An antibody at this site had to cover exposed hydrophobic side chains on a largely helical surface while accommodating the lysines and glutamates around them. The target was a hemerythrin-related protein from Treponema. Every structure and binding effect described here was computed, not measured.

Target sequence: MDDFVSWDASYDLGIEYVDKQHRRLVELINELYHACLGEKGELEEKFKHVMKELVEYVMIHFKDEEKIMEEINYPNIKEHKQHHENFVKKILQSVNDYRNGKQFVPNTFVRFLRDWLFNHILISDKEWAKFYFANKK

Starting antibody Fv: VH: QVQLVQSGAEVKKPGASVKVSCKASGYDFTFYIINWMRQAPGQGLEWMGWILPYYSITKYADKFQGRVTFTLDTSISTAYMELSRLRSDDTAVYYCARSRVLDLSSKYWGQGTLVTVSS VL: DVVMTQSPLSLPVTLGQPASISCRSSQSLSDFLFGSDLHWYLQKPGQSPQLLIYKISNRASGVPDRFSGSGSGTDFTLKISRVEAEDVGVYYCMQDLGIPATFGQGTKLEIK

Computed backbone of the complex, before any changes:
Amino acid sequence: MDDFVSWDASYDLGIEYVDKQHRRLVELINELYHACLGEKGELEEKFKHVMKELVEYVMIHFKDEEKIMEEINYPNIKEHKQHHENFVKKILQSVNDYRNGKQFVPNTFVRFLRDWLFNHILISDKEWAKFYFANKK
Amino acid sequence: QVQLVQSGAEVKKPGASVKVSCKASGYDFTFYIINWMRQAPGQGLEWMGWILPYYSITKYADKFQGRVTFTLDTSISTAYMELSRLRSDDTAVYYCARSRVLDLSSKYWGQGTLVTVSS
Amino acid sequence: DVVMTQSPLSLPVTLGQPASISCRSSQSLSDFLFGSDLHWYLQKPGQSPQLLIYKISNRASGVPDRFSGSGSGTDFTLKISRVEAEDVGVYYCMQDLGIPATFGQGTKLEIK
Repeated sequence: MDDFVSWDASYDLGIEYVDKQHRRLVELINELYHACLGEKGELEEKFKHVMKELVEYVMIHFKDEEKIMEEINYPNIKEHKQHHENFVKKILQSVNDYRNGKQFVPNTFVRFLRDWLFNHILISDKEWAKFYFANKK
Repeated sequence: QVQLVQSGAEVKKPGASVKVSCKASGYDFTFYIINWMRQAPGQGLEWMGWILPYYSITKYADKFQGRVTFTLDTSISTAYMELSRLRSDDTAVYYCARSRVLDLSSKYWGQGTLVTVSS
Repeated sequence: DVVMTQSPLSLPVTLGQPASISCRSSQSLSDFLFGSDLHWYLQKPGQSPQLLIYKISNRASGVPDRFSGSGSGTDFTLKISRVEAEDVGVYYCMQDLGIPATFGQGTKLEIK
């Protein structure tokens, strides 16, 4: 099957390090999606592995972005950090809900990841990247 | 090398609060969970909760909700556990331990902090 | 809460002999989606707990191969093929699939 999130060149911010991290994040989301499509018993270990990698990678990526935004004095950094915090909290809450016996709907969760990623890259990250290039010498 | 070093022993009266510190070194403090456990004299281990330094995200065991607070000073890679309204059955050795997100098995433990609550 | 029940609670063993510690959970740990399941710790006298086995059967780094873990569902076992003097202490199983994470009551291993 085609990827759940297909990379498009228009998603590139023009900052190679960040663009590479964004591509890796899309790869991890696609891996989660494919883990949801398999038979539950065969792919449960894969889903767990990818979830752990995703959460760890997300935090590293967000801190790297926040460092860049601090260095350039990006004026909306507070709101951008709040979006990062809310995303990490949502992921952790979803796992905790499942562990406490609440229903976890993998397809709904993976669609949330996709929608968040599109909004993050196409809107939020492009805004600070535009500021970055306006201030770069 | 990874190391967790805790503050020294405390003696408190019932009704007081205690704040135990856990200073981390040898790794990136931001991305690993700090668990807090305690062990009453002659008893087993009890998990109290965890804090993820990234945005200070916390999870408390229901038993301690409302009495325990986990905080951080990221500038010195230090986690804190504060327990309020102390009772004599809060007398225990308190441990911090590092784990990865979503995997609470902990290879690295602090040395423990004895908190004695006596009237 | 998931209750972890260990047996025996006291385990006197002759040096060089095998030892076996049982841990039982109040509900299946395999029912929790992606949990890391069941871990074993040793707390030597006067020391902090140390991780021996994680995810049922994986030895933590530096742990001798005389230690092994096994089990599934609700029943788990830690085995020591040949007890040495340094193995004295209290052994705990721990689950982290349910919230709160919980430990067994502990098994005190002593040399006869």

Binder residues carry H: or L: for the heavy or light chain, and target residues have no prefix. Numbering is sequential along each chain and follows no antibody scheme. Each variant was made from the template, meaning the best design up to that point, initially the starting Fv.

H:R100W/H:V101I altered CDR-H3, where H:Arg100 formed a salt bridge with Glu56 and H:Val101 lay against Val55 and Met59. Predicted affinity fell. The tryptophan rested on Lys52, Val55 and Glu56, and the isoleucine on Val55 and Leu92. The new packing probably failed to repay the lost charge pair, although neither mutation was tested alone.

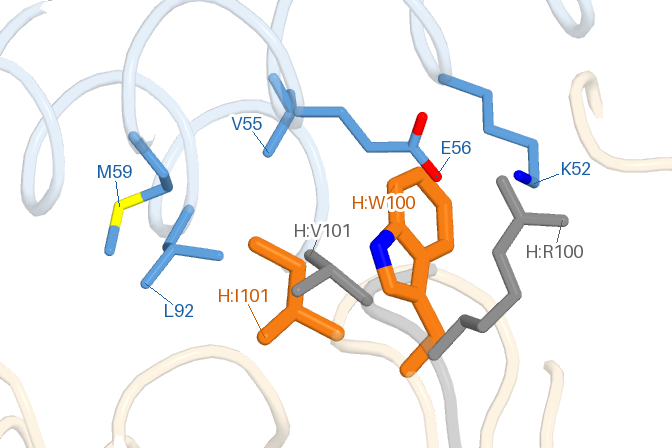
H:R100W/H:V101I near Val55, Glu56 and Met59, with old side chains in gray, new ones in orange and target residues in blue. Throughout, dashed lines are the polar contacts of just the one model drawn; some don't hold up in repeat predictions, and the text doesn't count them.

In CDR-H2, H:Y54L replaced a tyrosine that touched Met59 and Val88 and hydrogen-bonded to Glu66. This variant was predicted to bind more tightly and became the template. Leucine kept only the Met59 contact, while L:Asp31 gained a hydrogen bond to Tyr98. A compact aliphatic group may have fitted better beside the methionine, though the local contacts alone did not explain the gain.

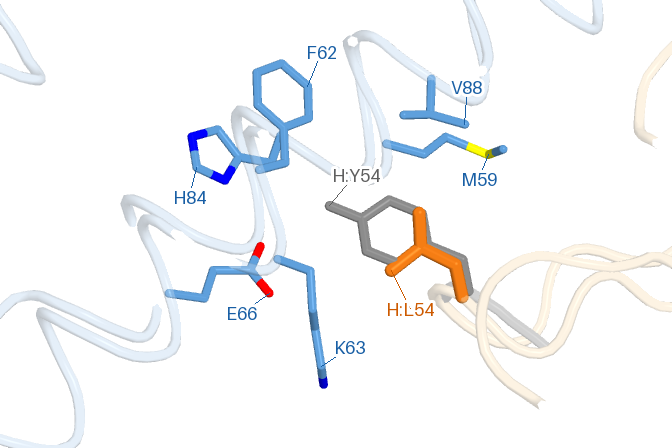
H:Y54L beside Met59, Glu66 and Val88.

L:F32M changed a CDR-L1 phenylalanine that, in this template, sat against Leu43, Phe47 and Pro106. Predicted affinity held about level, and the template stayed. Methionine contacted Glu44 instead, suggesting that the ring's hydrophobic contacts were dispensable.

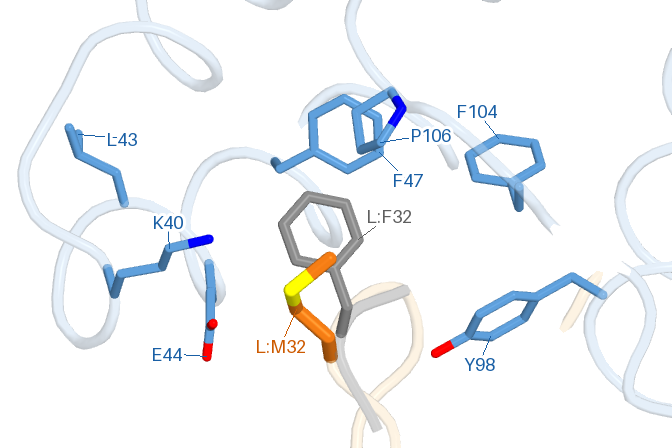
L:F32M among Leu43, Glu44, Phe47 and Pro106.

L:F32Y/L:L97T added a hydroxyl to that same ring and replaced a CDR-L3 leucine whose backbone hydrogen-bonded to Arg99. The predicted effect was positive, and both mutations were carried forward. L:Tyr32 only grazed Glu44 and Tyr98, and L:Thr97 scarcely reached Arg99. Polar groups may have suited these peripheral positions, but the contacts neither explained the gain nor singled out either mutation.

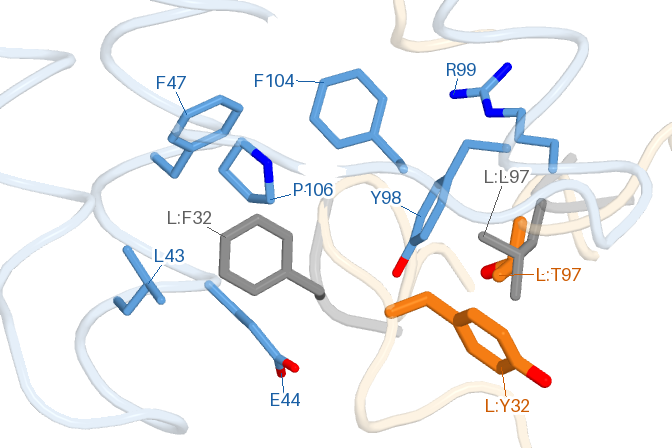
L:F32Y/L:L97T with Glu44, Tyr98 and Arg99.

H:I57T/L:Y32F removed the hydroxyl from the lightly engaged L:Tyr32 and shortened a CDR-H2 isoleucine that spanned Val88, Lys89 and Leu92. By the model, this variant was less likely to bind. Threonine retained only Lys89, and the phenylalanine brushed Leu43 and Glu44. Uncovering Val88 and Leu92 was a plausible cost, though the light-chain reversion may have contributed.

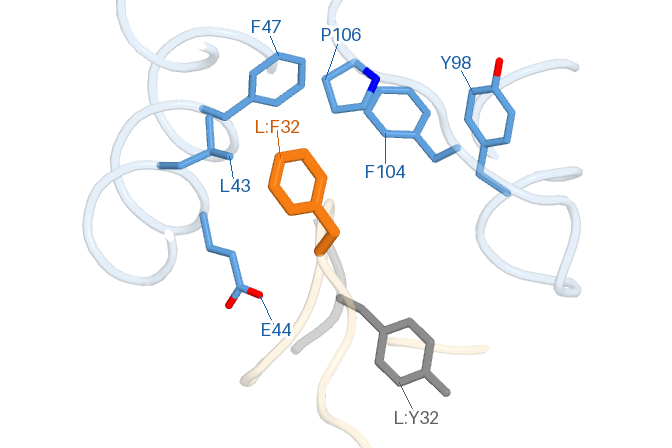
L:Y32F near Leu43, Glu44 and Tyr98.

L:Y32S/L:S36T varied two CDR-L1 residues, the tyrosine skimming Glu44 and Tyr98 and a serine with no lasting target contact. The predicted effect was neutral, so neither mutation was kept. L:Ser32 hydrogen-bonded to Tyr98, L:Thr36 stayed unengaged, and gains elsewhere included a salt bridge from L:Asp31 to Arg99. Such polar contacts may have done little more than replace interactions with water.

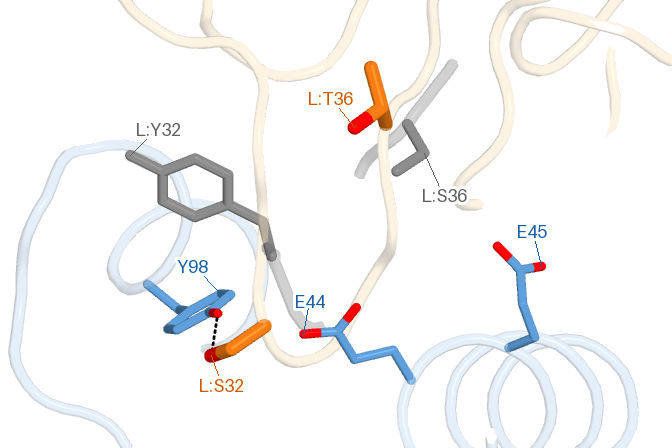
L:Y32S/L:S36T alongside Glu44, Glu45 and Tyr98.

In the same loop, L:F34M/L:D37E replaced a phenylalanine that contacted Phe47, Val95 and Tyr98, with a backbone hydrogen bond to Lys48, and an aspartate paired with Lys48. Predicted affinity hardly moved, leaving the template in place. Methionine lay against Met51, Val95, Tyr98 and Phe104 and made a backbone hydrogen bond to Arg99. Glutamate kept the salt bridge but approached the like charge of Glu44. Preserving a hydrophobe and an acid apparently sufficed.

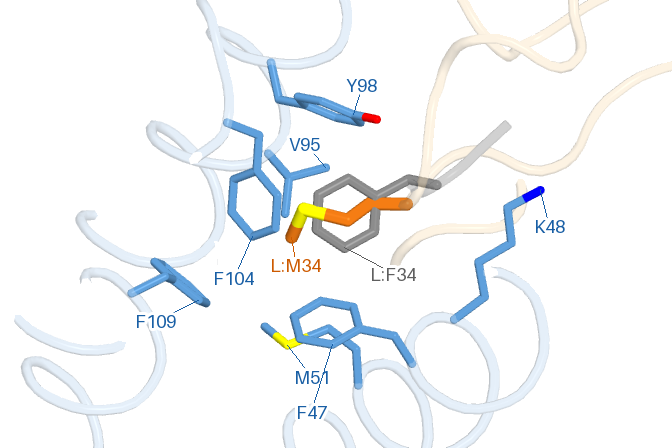
L:F34M among Phe47, Met51, Val95 and Tyr98.

H:Y55N/L:D37Y exchanged that aspartate along with a CDR-H2 tyrosine, which hydrogen-bonded to Glu66 and nestled against it, His84, Glu85 and Val88. Predicted affinity fell sharply. The variant could not be placed reliably on the target, so its contacts were unknown. Giving up both an aromatic anchor and the Lys48 salt bridge was the likely cause, in unknown proportions.

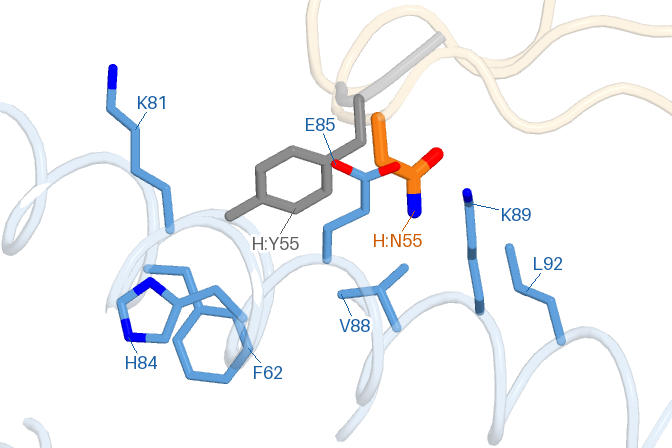
H:Y55N laid onto the template's pose, near His84, Glu85 and Val88.

H:I57F/H:L102E enlarged the isoleucine over Val88, Lys89 and Leu92 and put an acid in place of a CDR-H3 leucine. That leucine touched Met51, Lys52 and Val95 and made a backbone hydrogen bond to Arg99. The pair was predicted to diminish binding greatly, and no trustworthy arrangement of the complex emerged. Glutamate may have been costly to bury beside Met51 and Val95, the ring may have been too bulky, or both.

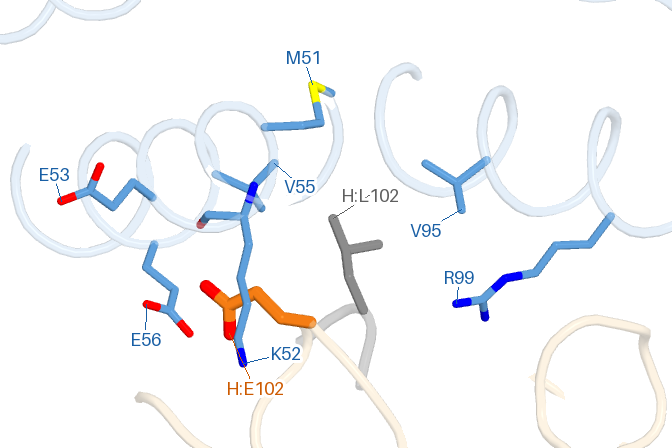
H:L102E superimposed on the template's pose, beside Met51, Lys52 and Val95.

H:F31L/H:S105P changed a CDR-H1 phenylalanine lying across Met59, Ile60 and Lys63, and a CDR-H3 serine without a stable target contact. The model found this variant about as likely to bind as the template, which was retained. Leucine touched only Met59, and proline did not engage the target. New contacts elsewhere, including a salt bridge from H:Asp28 to Lys63, may have offset the smaller footprint.

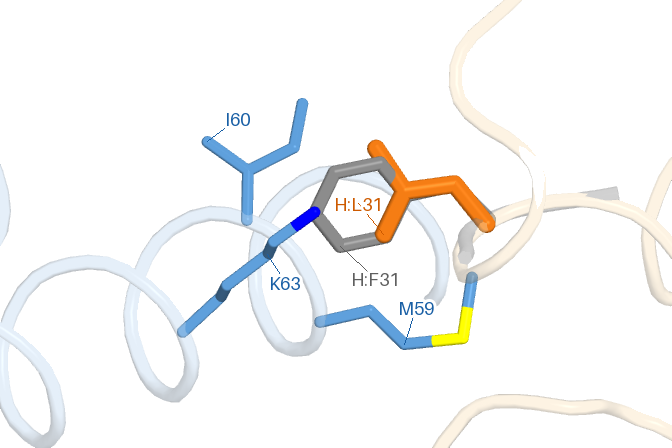
H:F31L next to Met59, Ile60 and Lys63.

H:F31L/H:S105Y replaced the same ring over Met59, Ile60 and Lys63, this time with tyrosine in place of the unengaged serine. Predicted affinity rose, making this the template. Leucine contacted Met59 and Ile60, H:Asp28 again paired with Lys63, and H:Trp50 reached Leu92. Comparison with the proline variant pointed to H:Tyr105 as the difference. Since it made no persistent target contact, it may have acted through the shape of the loop.

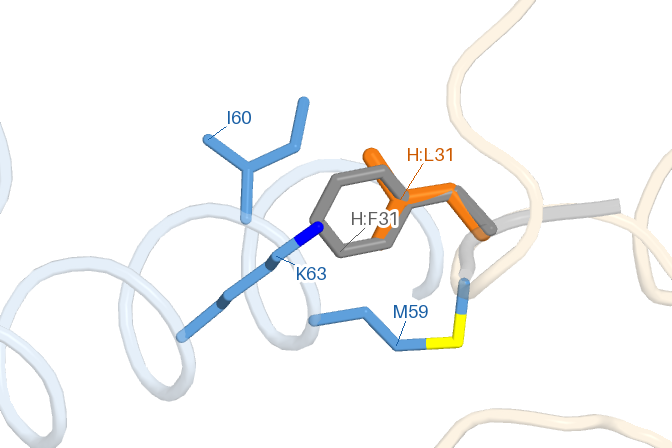
H:F31L facing Met59, Ile60 and Lys63.

H:Y55F/L:Y32L removed the hydroxyl from the tyrosine bonded to Glu66 and replaced L:Tyr32, which now rested on Lys40. The variant was predicted to bind far more weakly. H:Phe55 kept the ring's packing but lost the hydrogen bond, L:Leu32 touched Glu44, and L:Phe34 no longer packed against Lys48. Since other light-chain substitutions at position 32 had been tolerated, depriving the Glu66 carboxylate of its partner seemed the likelier cause, though this was not isolated.

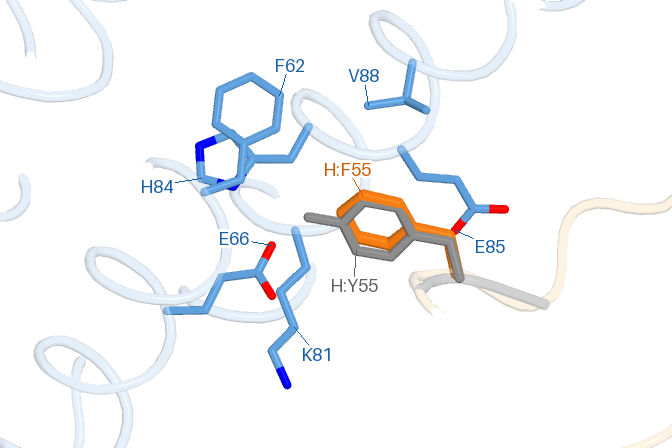
H:Y55F among Glu66, His84, Glu85 and Val88.

H:D103E lengthened a CDR-H3 aspartate that lay against Lys52 and formed a salt bridge with it. Predicted binding was essentially unchanged, and the template kept its aspartate. Glutamate preserved both interactions, probably because the flexible lysine could accommodate either length.

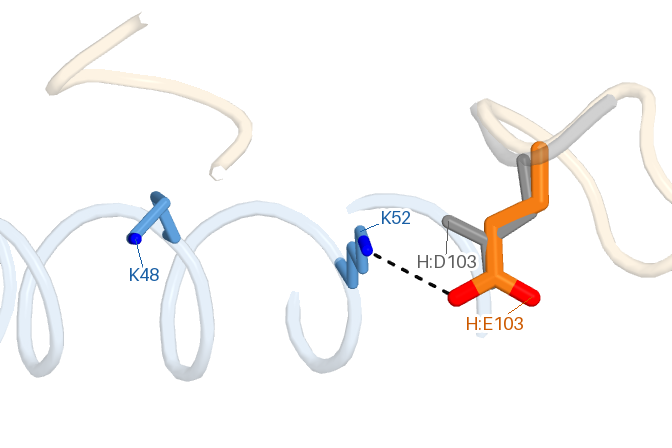
H:D103E near Lys48 and Lys52.

H:I57K put a lysine where isoleucine covered Val88, Lys89 and Leu92. The predicted effect was strongly negative. Lysine still touched Lys89 and Leu92 but lost Val88, and H:Leu102 came away from Met51. A positive charge beside Lys89, together with poorer hydrophobic coverage, probably accounted for the drop.

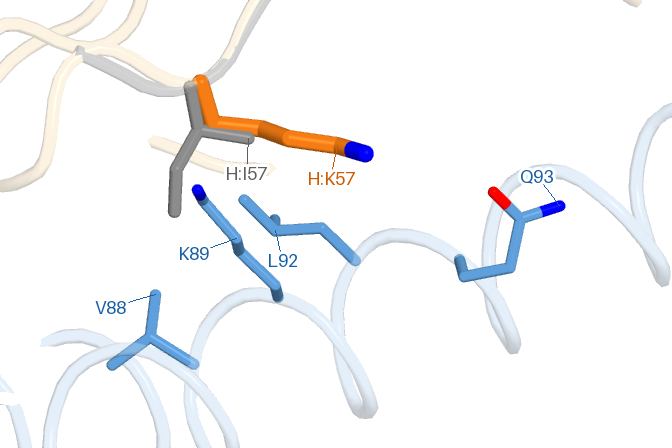
H:I57K beside Val88, Lys89 and Leu92.

H:D103P substituted proline for the aspartate paired with Lys52. It was predicted to diminish binding. Proline made only glancing contact with the lysine, while H:Trp50 lost its packing with Leu92 and L:Phe34 with Lys48. Given the tolerance for glutamate, the missing charge was a likely reason, although proline could also have distorted the loop.

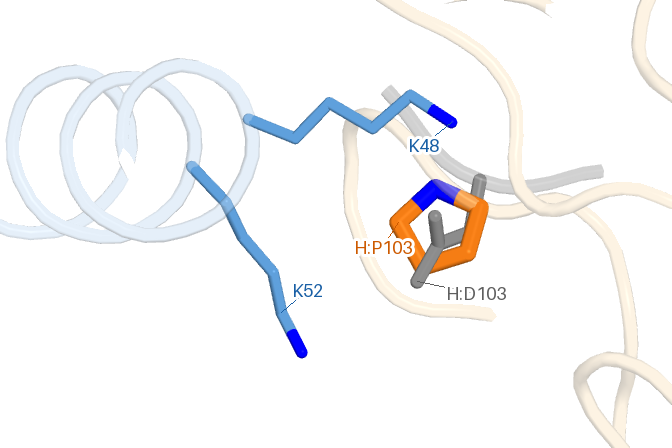
H:D103P with Lys48 and Lys52.

H:L31F/L:Y32F restored two starting phenylalanines, replacing the leucine on Met59 and Ile60 and the tyrosine on Lys40. Predicted affinity stayed about the same, and the template stood. H:Phe31 added contact with Lys63, which lost its salt bridge to H:Asp28 and hydrogen bond to H:Thr30, and L:Phe32 leaned on Tyr98. Packing and polar bonds around Lys63 may have traded roughly evenly.

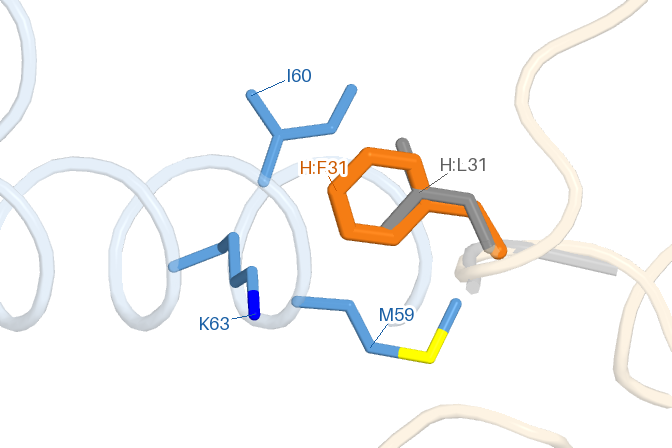
H:L31F alongside Met59, Ile60 and Lys63.

The best design overall carried H:F31L/H:Y54L/H:S105Y/L:F32Y/L:L97T. It was predicted to bind far more tightly than the starting Fv, and its interface was modelled with confidence.

Final sequence: VH: QVQLVQSGAEVKKPGASVKVSCKASGYDFTLYIINWMRQAPGQGLEWMGWILPLYSITKYADKFQGRVTFTLDTSISTAYMELSRLRSDDTAVYYCARSRVLDLYSKYWGQGTLVTVSS VL: DVVMTQSPLSLPVTLGQPASISCRSSQSLSDYLFGSDLHWYLQKPGQSPQLLIYKISNRASGVPDRFSGSGSGTDFTLKISRVEAEDVGVYYCMQDTGIPATFGQGTKLEIK

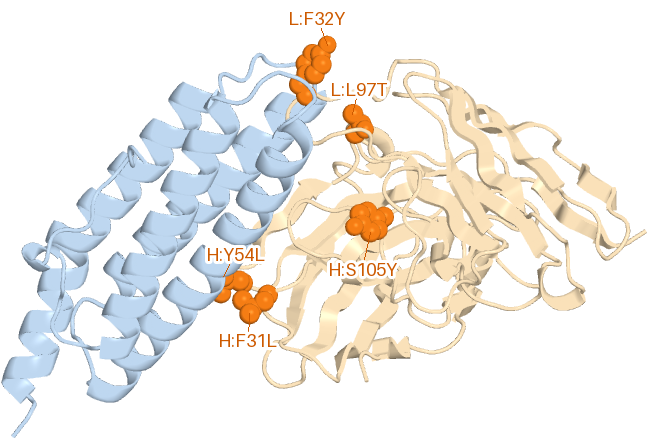
The final complex, with the target in pale blue, the binder in pale orange and side chains that differ from the start as orange spheres.

The predictions favored a hydrophobic center with matched polar partners around it. H:Leu31, H:Leu52, H:Leu54 and H:Val101 surrounded Met59, with leucine preferred to tyrosine at H:54. H:Ile57 covered Val88 and Leu92, H:Leu102 covered Met51 and Val95, and L:Leu33 and L:Phe34 extended the packing around Tyr98. H:Tyr55 supplied both a ring and a hydroxyl for Glu66. The modelled charge pairs were H:Arg100 with Glu56, H:Asp103 with Lys52, L:Asp37 with Lys48 and H:Asp28 with Lys63, although the last appeared replaceable.

The model left room for either acid at H:103 and L:37, leucine or phenylalanine at H:31, and several side chains at L:32, and it preferred tyrosine to proline at H:105. It disfavored lysine at H:57 and proline at H:103 as single mutations. Paired mutations argued less directly against shrinking or enlarging H:Ile57, charging H:Leu102, removing the H:Tyr55 hydroxyl, or trading the salt bridges of H:Arg100 and L:Asp37 for aromatic bulk.